The starting design is an antibody Fv that sits against a DUF192 domain-containing protein from Pseudomonas.

Target: MALRFWYQACAALSLVTCQYVFALEPPPSERCALKFNNGASLTVPVARTSKEMRQGLMGRTDPTPGMLFVWSKPGIRGVWMKNTKAPLSAAWIDGRGEIQAVLDLNPLSTEKRSSFLPAIAILELPRGTFESIGVGTGSRVQGACLPRR

Starting design: VH: DVQLQESGPSLVKPSQTLSLTCSVTGDSIRIDFLSWIRKFPGNRLEYMGFVSKRGYAKYNPSLKSRISITRDTSKNQYYLDLNSVTTEDTATYYCANRVLSYWGQGTLVTVSA VL: DIVLTQSPATLSVTPGNSVSLSCRASQSVSEFLHWYQQKSHESPRLLIKYATESVSGIPSRFSGSGSGTDFTLSINSVETEDFGMYFCQQNTGQRATFGGGTKLEIK

Backbone model:
Amino acid sequence: MALRFWYQACAALSLVTCQYVFALEPPPSERCALKFNNGASLTVPVARTSKEMRQGLMGRTDPTPGMLFVWSKPGIRGVWMKNTKAPLSAAWIDGRGEIQAVLDLNPLSTEKRSSFLPAIAILELPRGTFESIGVGTGSRVQGACLPRR
Amino acid sequence: DVQLQESGPSLVKPSQTLSLTCSVTGDSIRIDFLSWIRKFPGNRLEYMGFVSKRGYAKYNPSLKSRISITRDTSKNQYYLDLNSVTTEDTATYYCANRVLSYWGQGTLVTVSA
Amino acid sequence: DIVLTQSPATLSVTPGNSVSLSCRASQSVSEFLHWYQQKSHESPRLLIKYATESVSGIPSRFSGSGSGTDFTLSINSVETEDFGMYFCQQNTGQRATFGGGTKLEIK
Repeated sequence: MALRFWYQACAALSLVTCQYVFALEPPPSERCALKFNNGASLTVPVARTSKEMRQGLMGRTDPTPGMLFVWSKPGIRGVWMKNTKAPLSAAWIDGRGEIQAVLDLNPLSTEKRSSFLPAIAILELPRGTFESIGVGTGSRVQGACLPRR
Repeated sequence: DVQLQESGPSLVKPSQTLSLTCSVTGDSIRIDFLSWIRKFPGNRLEYMGFVSKRGYAKYNPSLKSRISITRDTSKNQYYLDLNSVTTEDTATYYCANRVLSYWGQGTLVTVSA
Repeated sequence: DIVLTQSPATLSVTPGNSVSLSCRASQSVSEFLHWYQQKSHESPRLLIKYATESVSGIPSRFSGSGSGTDFTLSINSVETEDFGMYFCQQNTGQRATFGGGTKLEIK
């Protein structure tokens, strides 16, 4: 485990730095209403900053209602479940709002997952939610928080 | 990169159950949901319903009491069962993904005494 | 159910000419309207998705326009391989519905 190296790094750094690594933050305050082509809708917190994205849904046992990660430009985006206990699925969303892929994410896994296509956003939901609302690959999503094409 | 293929009987007698299989090969990760669609003589298309990889299904209300769509995850196969068929169920049956961008080749099923 | 009405039912055209096919929805489907071609003994082929968006592998002579309730598929310089049935389809709910089709045939 890297915890021994961690302790030595904390001892060399101020105590403030160690606190930032282990602190759980509240969800981002921004919310976005998403509408899908099939009439389903969700409202989720939006992560935009690097800090918000690193935090994600870490430490949550109940990830409801999920989280939307939004970038200003399309790019190849990966996610992992490091320190993330809740079972999730992720949808990669392109610049037109089309879902490229929906992948189940294994709790606590450090494996990075990606669509390997340019994405402007990733939507993480509790596992099974995409299926229950009938949303998957090829579905179209709209929301004010998503950059327009 | 994903291929869909329907299989099953081409002739079914009235009052029997029509049973079809859709086999998925290639990039099966692109199939989150599997849909069934049929085309009647005269070119009318009808969406029948879908099932998710985890077995969540939704059906056209006009068929709800007669239809079942299921899957076997170990075989990458999806199944259509349509009970109590009549000659009005004669159609070409297709499987497709949720958004209808990948289609199988279709299989004609005739319901005749 | 959302009814999609396609017109004309049959359209005769000389190859090289351009045509427009109409699809009207009984209520707004926003941009969630798609166009398919189906030739004899083939499965439907997606031509245009989400009213206006091109699909990989489809010739550029196919284009789509419209939103809400009025939609058009345009085929510039029709080729002999283009004859067949054309369907519109909407996916604004849990269940897709299709138009009755337009038959494109040689004049």

The structures and binding changes described here are computed from predicted interfaces, and none is measured. Numbering is sequential along each chain. Binder residues are marked VH or VL, and unmarked residues belong to the target.

VH covers a short target helix carrying Glu131 and Ser132, along with the following loop from Gly134 to Thr137. VL meets the loop at Asn37 and a charged patch formed by Arg96, Glu98 and Arg140. Each trial mutates the best design so far, called the incumbent, and is compared with it.

Trial 1. What does VL Thr92Gly do in CDR-L3?

Result: Predicted binding is weaker. Threonine only brushes Asn37, Asn38 and Gly39, and glycine still grazes the first two. Elsewhere, VL Tyr50 loses its hydrogen bond to the Arg140 backbone, while VH Arg98 gains one to Ser139. Glycine may make the loop too flexible.

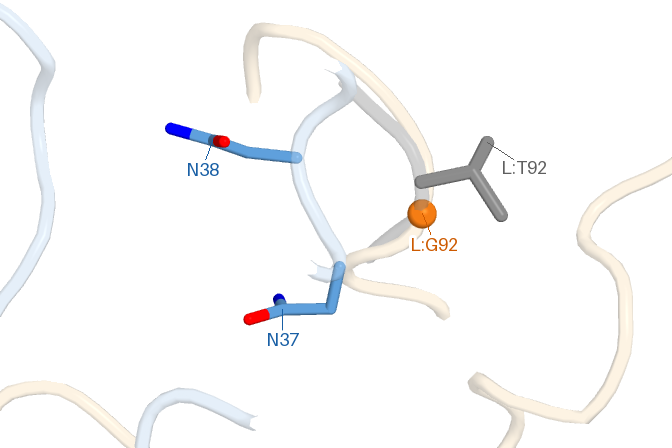
VL Thr92Gly beside Asn37 and Asn38, with the old side chain in gray, the new one in orange and target residues in blue. The close-ups each come from a single predicted structure, whose polar contacts are dashed; only those that persist from model to model count as bonds in the text.

Trial 2. How do VH Ile29Leu in CDR-H1 and VL Lys49Ser in the framework fare together?

Result: The pair scores far below the incumbent. Originally the isoleucine rests against Leu103 and the lysine forms a salt bridge with Glu98. The variant cannot be placed reliably on the target. Losing the positive charge is a plausible cause, but the two mutations are not tested separately.

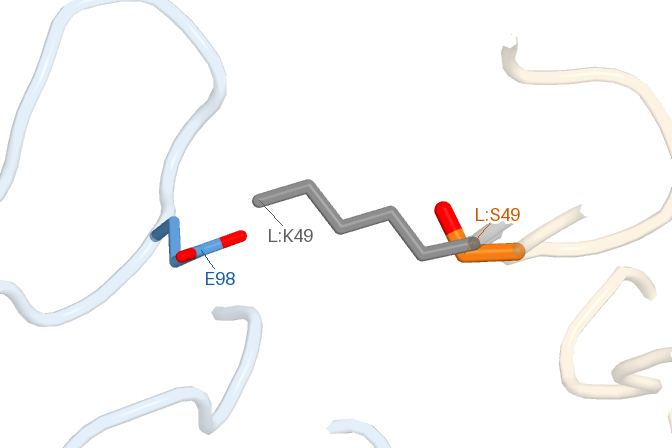
VL Lys49Ser near Glu98.

Trial 3. What happens with VH Arg30His and VH Phe33Arg, both in CDR-H1?

Result: The variant is a poorer predicted binder. VH position 30 gives up only a faint contact with Thr137. At VH position 33, a ring lying against Glu131, Gly134 and Val135 gives way to an arginine that just reaches Gly134. The lost packing may matter, though either mutation could contribute.

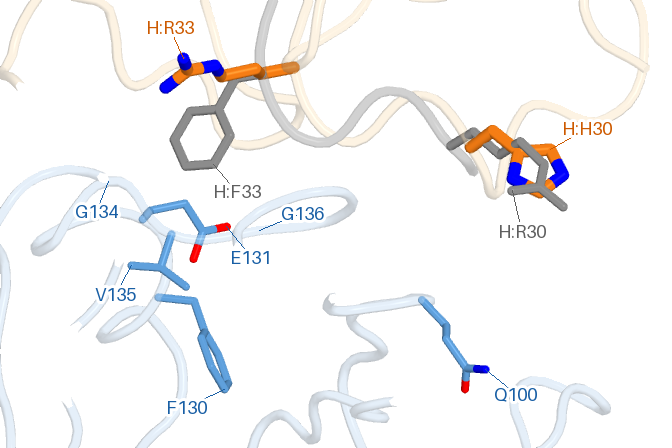
VH Arg30His and VH Phe33Arg with Gln100, Glu131, Gly134 and Val135.

Trial 4. What is the effect of VH Arg54Lys in CDR-H2?

Result: It is predicted to weaken binding. Lysine keeps the salt bridges to Asp104 and Glu131 and avoids the nearby positive charge of Arg127, but it no longer packs against that residue. Charge alone seems insufficient, and arginine's broad, flat guanidinium group may fit this site better.

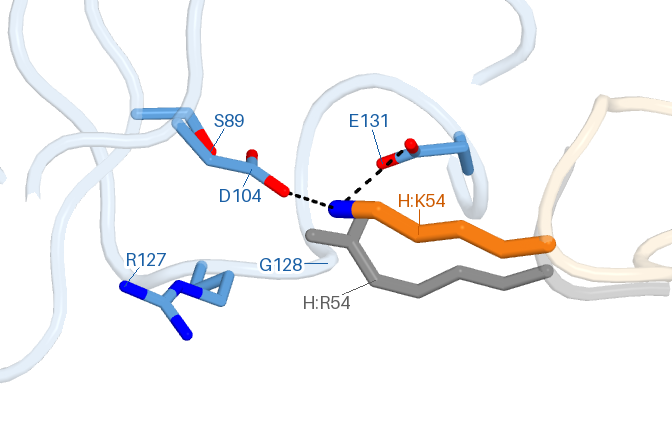
VH Arg54Lys among Asp104, Arg127 and Glu131.

Trial 5. How does VH Asp32His in CDR-H1 compare?

Result: It scores below the incumbent. Aspartate lies against Gly136 and Thr137 and hydrogen-bonds to both the backbone and side chain of Thr137. Histidine trades all this for contact with Val102, which suggests that a compact hydrogen-bond acceptor suits this target loop.

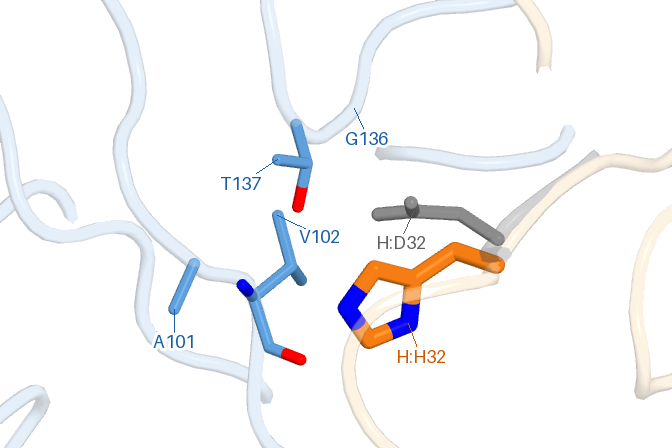
VH Asp32His with Val102, Gly136 and Thr137.

Trial 6. What does VH Phe33His do on its own?

Result: Predicted binding is weaker. The packing against Glu131, Gly134 and Val135 disappears, and histidine finds no lasting contact. Like arginine earlier, this more polar side chain fails to take over phenylalanine's contacts, so the surface appears to prefer a hydrophobic ring.

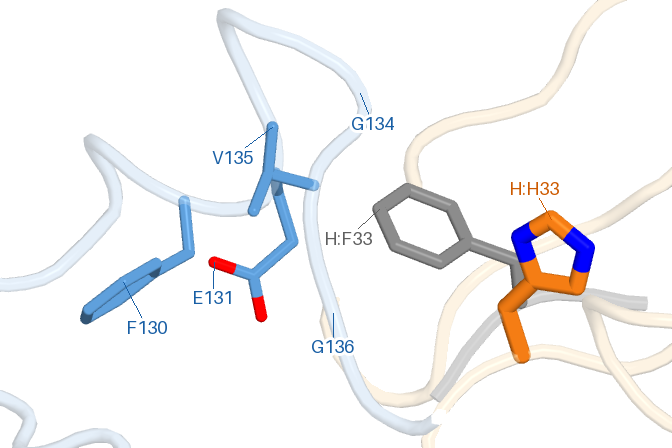
VH Phe33His beside Glu131, Gly134 and Val135.

Trial 7. What follows from VH Tyr56Phe in CDR-H2?

Result: Predicted binding is about the same, and the incumbent stays. The ring still lies on Glu131 and Ser132, but without the hydroxyl it loses its hydrogen bond to the Ser132 backbone. That bond apparently adds little.

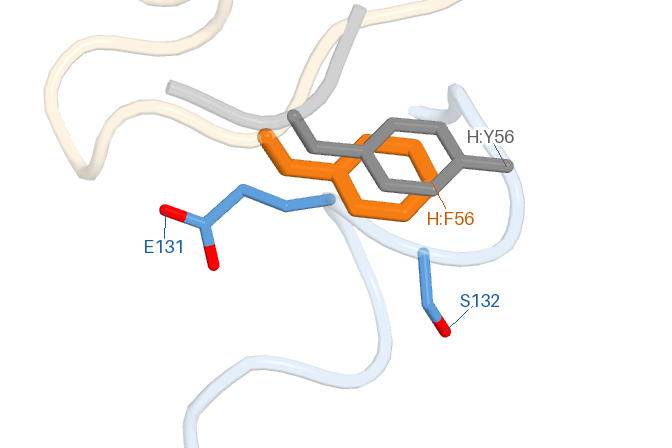
VH Tyr56Phe beside Glu131 and Ser132.

Trial 8. What about VH Tyr56Leu at the same position?

Result: This variant is a better predicted binder and becomes the incumbent, so VH Leu56 is carried forward. Leucine only skims Glu131 and Ser132, giving up tyrosine's packing and hydrogen bond. The contacts do not explain the gain, although a bulky ring may be awkward against this helix.

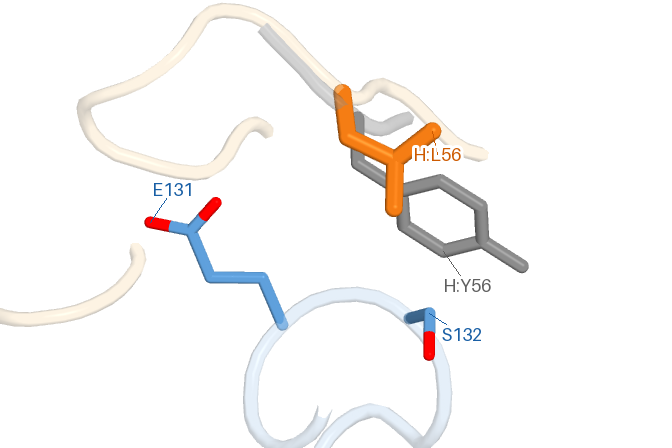
VH Tyr56Leu beside Glu131 and Ser132.

Trial 9. How does VH Arg30Tyr fare in CDR-H1?

Result: It scores about level with the incumbent and is not kept. In the incumbent, arginine hydrogen-bonds to the Gln100 backbone, whereas tyrosine merely grazes Gln100 and Thr137. This position seems to bear little of the load.

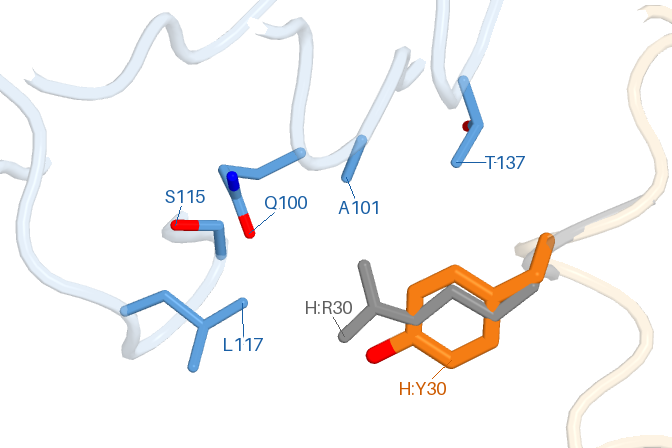
VH Arg30Tyr with Gln100, Leu117 and Thr137.

Trial 10. What does VH Arg54His do in CDR-H2?

Result: Predicted binding is much weaker. The salt bridges to Asp104 and Glu131 become hydrogen bonds, and the packing against Arg127 is lost. Histidine is shorter and mostly uncharged, so it probably matches this acidic pair poorly. Together with the lysine result, this suggests that both charge and shape count.

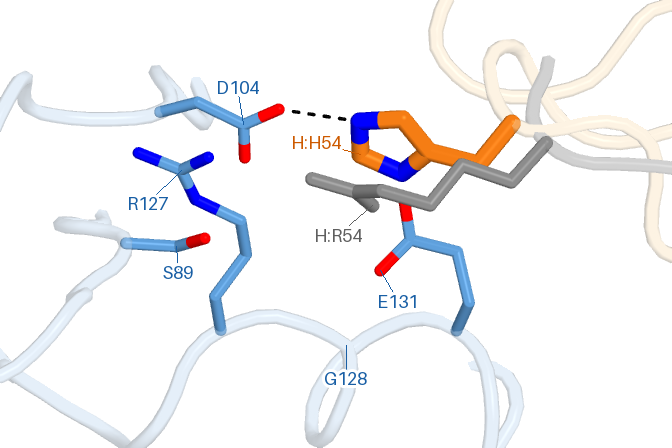
VH Arg54His among Asp104, Arg127 and Glu131.

Trial 11. What is the effect of VL Phe32Gln in CDR-L1?

Result: The variant is a far poorer predicted binder. Glutamine keeps contact with Asn37 and even adds a hydrogen bond to its backbone. However, hydrogen bonds are lost between VH Arg98 and Gly134, VL Tyr50 and Arg140, and VL Asn91 and Asn37. The phenylalanine ring may help seat the surrounding loops.

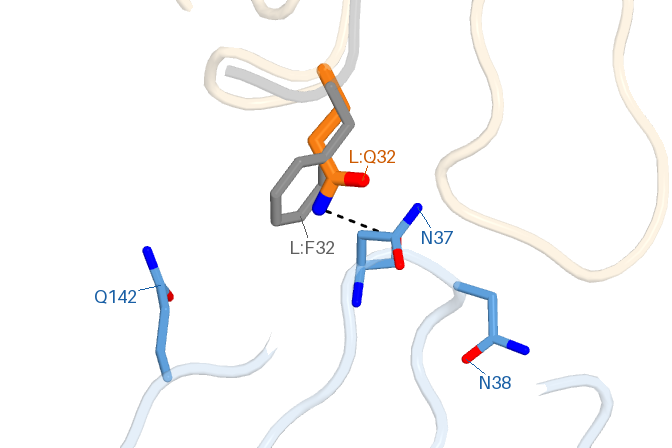
VL Phe32Gln with Asn37, Asn38 and Gln142.

Trial 12. What happens when VH Lys53Ala in CDR-H2 joins VL Lys49Glu in the framework?

Result: The pair scores far below the incumbent. No dependable binding arrangement emerges. Beforehand, VH Lys53 hardly reaches Glu131, while VL Lys49 pairs with Glu98. A glutamate facing Glu98 would be expected to repel it, but the effect of the alanine cannot be separated out.

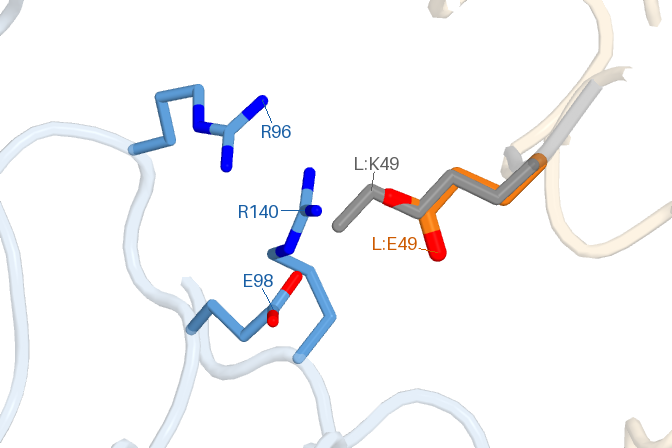
VL Lys49Glu, overlaid on the incumbent's pose, with Arg96, Glu98 and Arg140.

Trial 13. How does VL Gly93Arg in CDR-L3 compare?

Result: Predicted binding is essentially unchanged, and glycine stays. Both residues make only glancing contact with Asn38, so the long, charged side chain seems to find no useful partner.

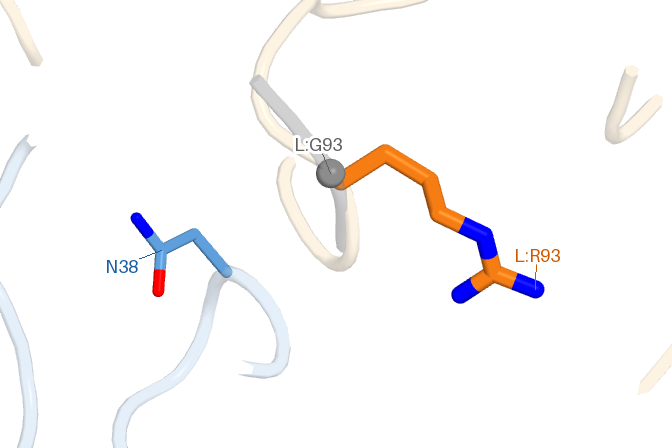
VL Gly93Arg beside Asn38.

Trial 14. What follows from VH Leu56Arg in CDR-H2?

Result: It scores about the same as the incumbent, and leucine stays. Arginine skims Glu131 and Ser132 just as leucine does, forming no salt bridge. Their similar showing suggests that leucine's earlier gain does not depend on its hydrophobicity.

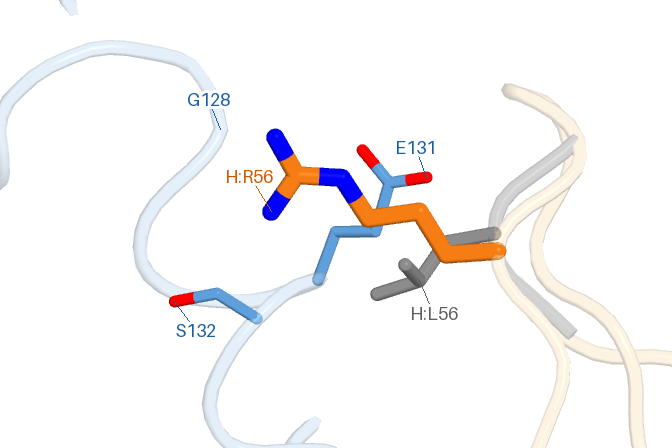
VH Leu56Arg with Gly128, Glu131 and Ser132.

Trial 15. What do VL Thr92Tyr and VL Gly93Asn do together in CDR-L3?

Result: They are predicted to weaken binding. Where threonine makes only light contact, tyrosine forms backbone-to-backbone hydrogen bonds with Asn37 and Gly39. Asparagine, like the glycine it replaces, just brushes this stretch. VL Tyr50 loses its bond to the Arg140 backbone, which may offset the new bonds, but the contacts give no clear explanation.

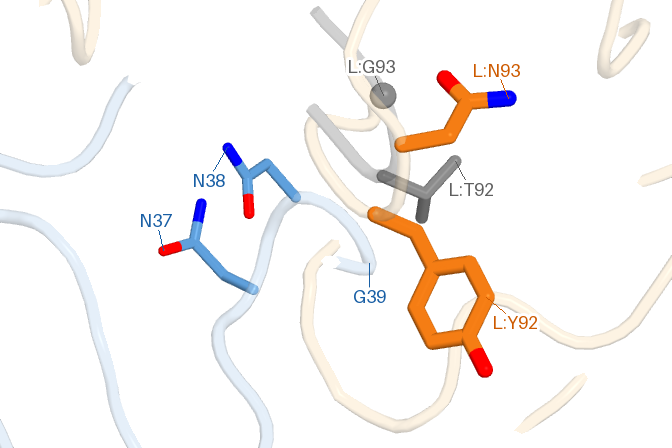
VL Thr92Tyr and VL Gly93Asn beside Asn37, Asn38 and Gly39.

Trial 16. How do VH Arg54Ala in CDR-H2 and VH Arg98Gln in CDR-H3 fare together?

Result: Predicted binding is far weaker. The variant's position on the target is uncertain, so its contacts cannot be read. Alanine cannot supply the salt bridges to Asp104 and Glu131, which fits the other losses at VH position 54. Replacing VH Arg98, which hydrogen-bonds to the Gly134 backbone, may also contribute.

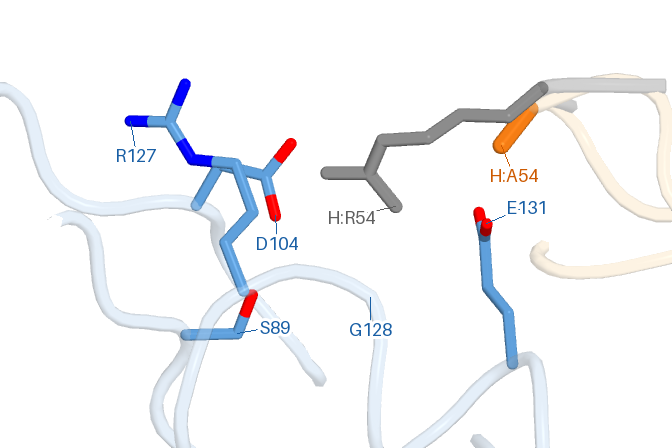
VH Arg54Ala, overlaid on the incumbent's pose, with Asp104, Arg127 and Glu131.

Trial 17. What happens with VH Ser101Tyr in CDR-H3 and VL Gln94Asn in CDR-L3?

Result: The pair is predicted to strengthen binding, and both mutations enter the incumbent. Serine has no lasting target contact, whereas the longer tyrosine lies against Glu98 and Gly138 and hydrogen-bonds to Glu98. At VL position 94, a hydrogen bond to the Ile133 backbone is exchanged for one to Asn38. The added reach and the changed partner could each help, and neither is tested alone.

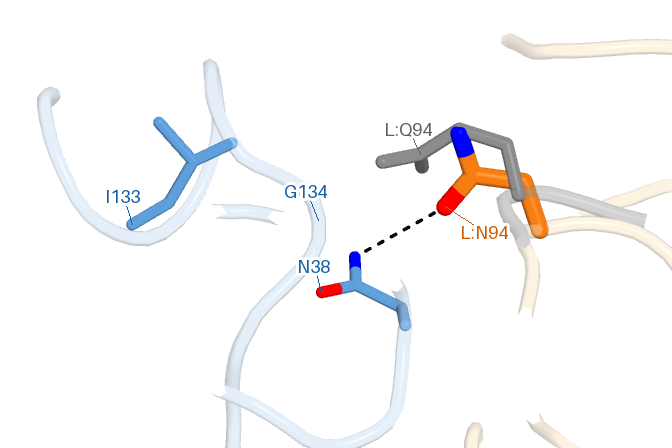
VL Gln94Asn with Asn38, Ile133 and Gly134.

The best design overall carries VH Tyr56Leu, VH Ser101Tyr and VL Gln94Asn. It is a better predicted binder than the start, and its interface is modelled with confidence.

Final design: VH: DVQLQESGPSLVKPSQTLSLTCSVTGDSIRIDFLSWIRKFPGNRLEYMGFVSKRGLAKYNPSLKSRISITRDTSKNQYYLDLNSVTTEDTATYYCANRVLYYWGQGTLVTVSA VL: DIVLTQSPATLSVTPGNSVSLSCRASQSVSEFLHWYQQKSHESPRLLIKYATESVSGIPSRFSGSGSGTDFTLSINSVETEDFGMYFCQQNTGNRATFGGGTKLEIK

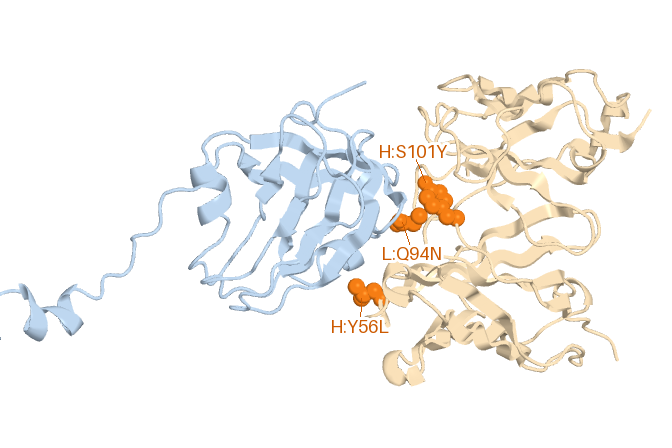
The whole final complex, with the target in pale blue, the binder in pale orange and side chains that differ from the start as orange spheres.

Against this target, the predictions favor an arginine at VH position 54 to bridge Asp104 and Glu131, and a compact acceptor such as aspartate at VH position 32 to bond with Thr137. They also favor hydrophobic rings at VH position 33, over Gly134 and Val135, and at VL position 32, against Asn37. On the less direct evidence of paired mutations, they favor meeting Glu98 with a lysine at VL position 49 and a tyrosine at VH position 101, and meeting Asn38 with an asparagine at VL position 94.

At VH position 56, the predictions prefer leucine to an aromatic ring, with arginine doing about as well, while VH position 30 and VL position 93 each tolerate the single substitution tried. They disfavor glycine at VL position 92, shorter replacements for VH Arg54, and polar substitutes for VH Phe33 or VL Phe32, even when the substitute adds a hydrogen bond of its own.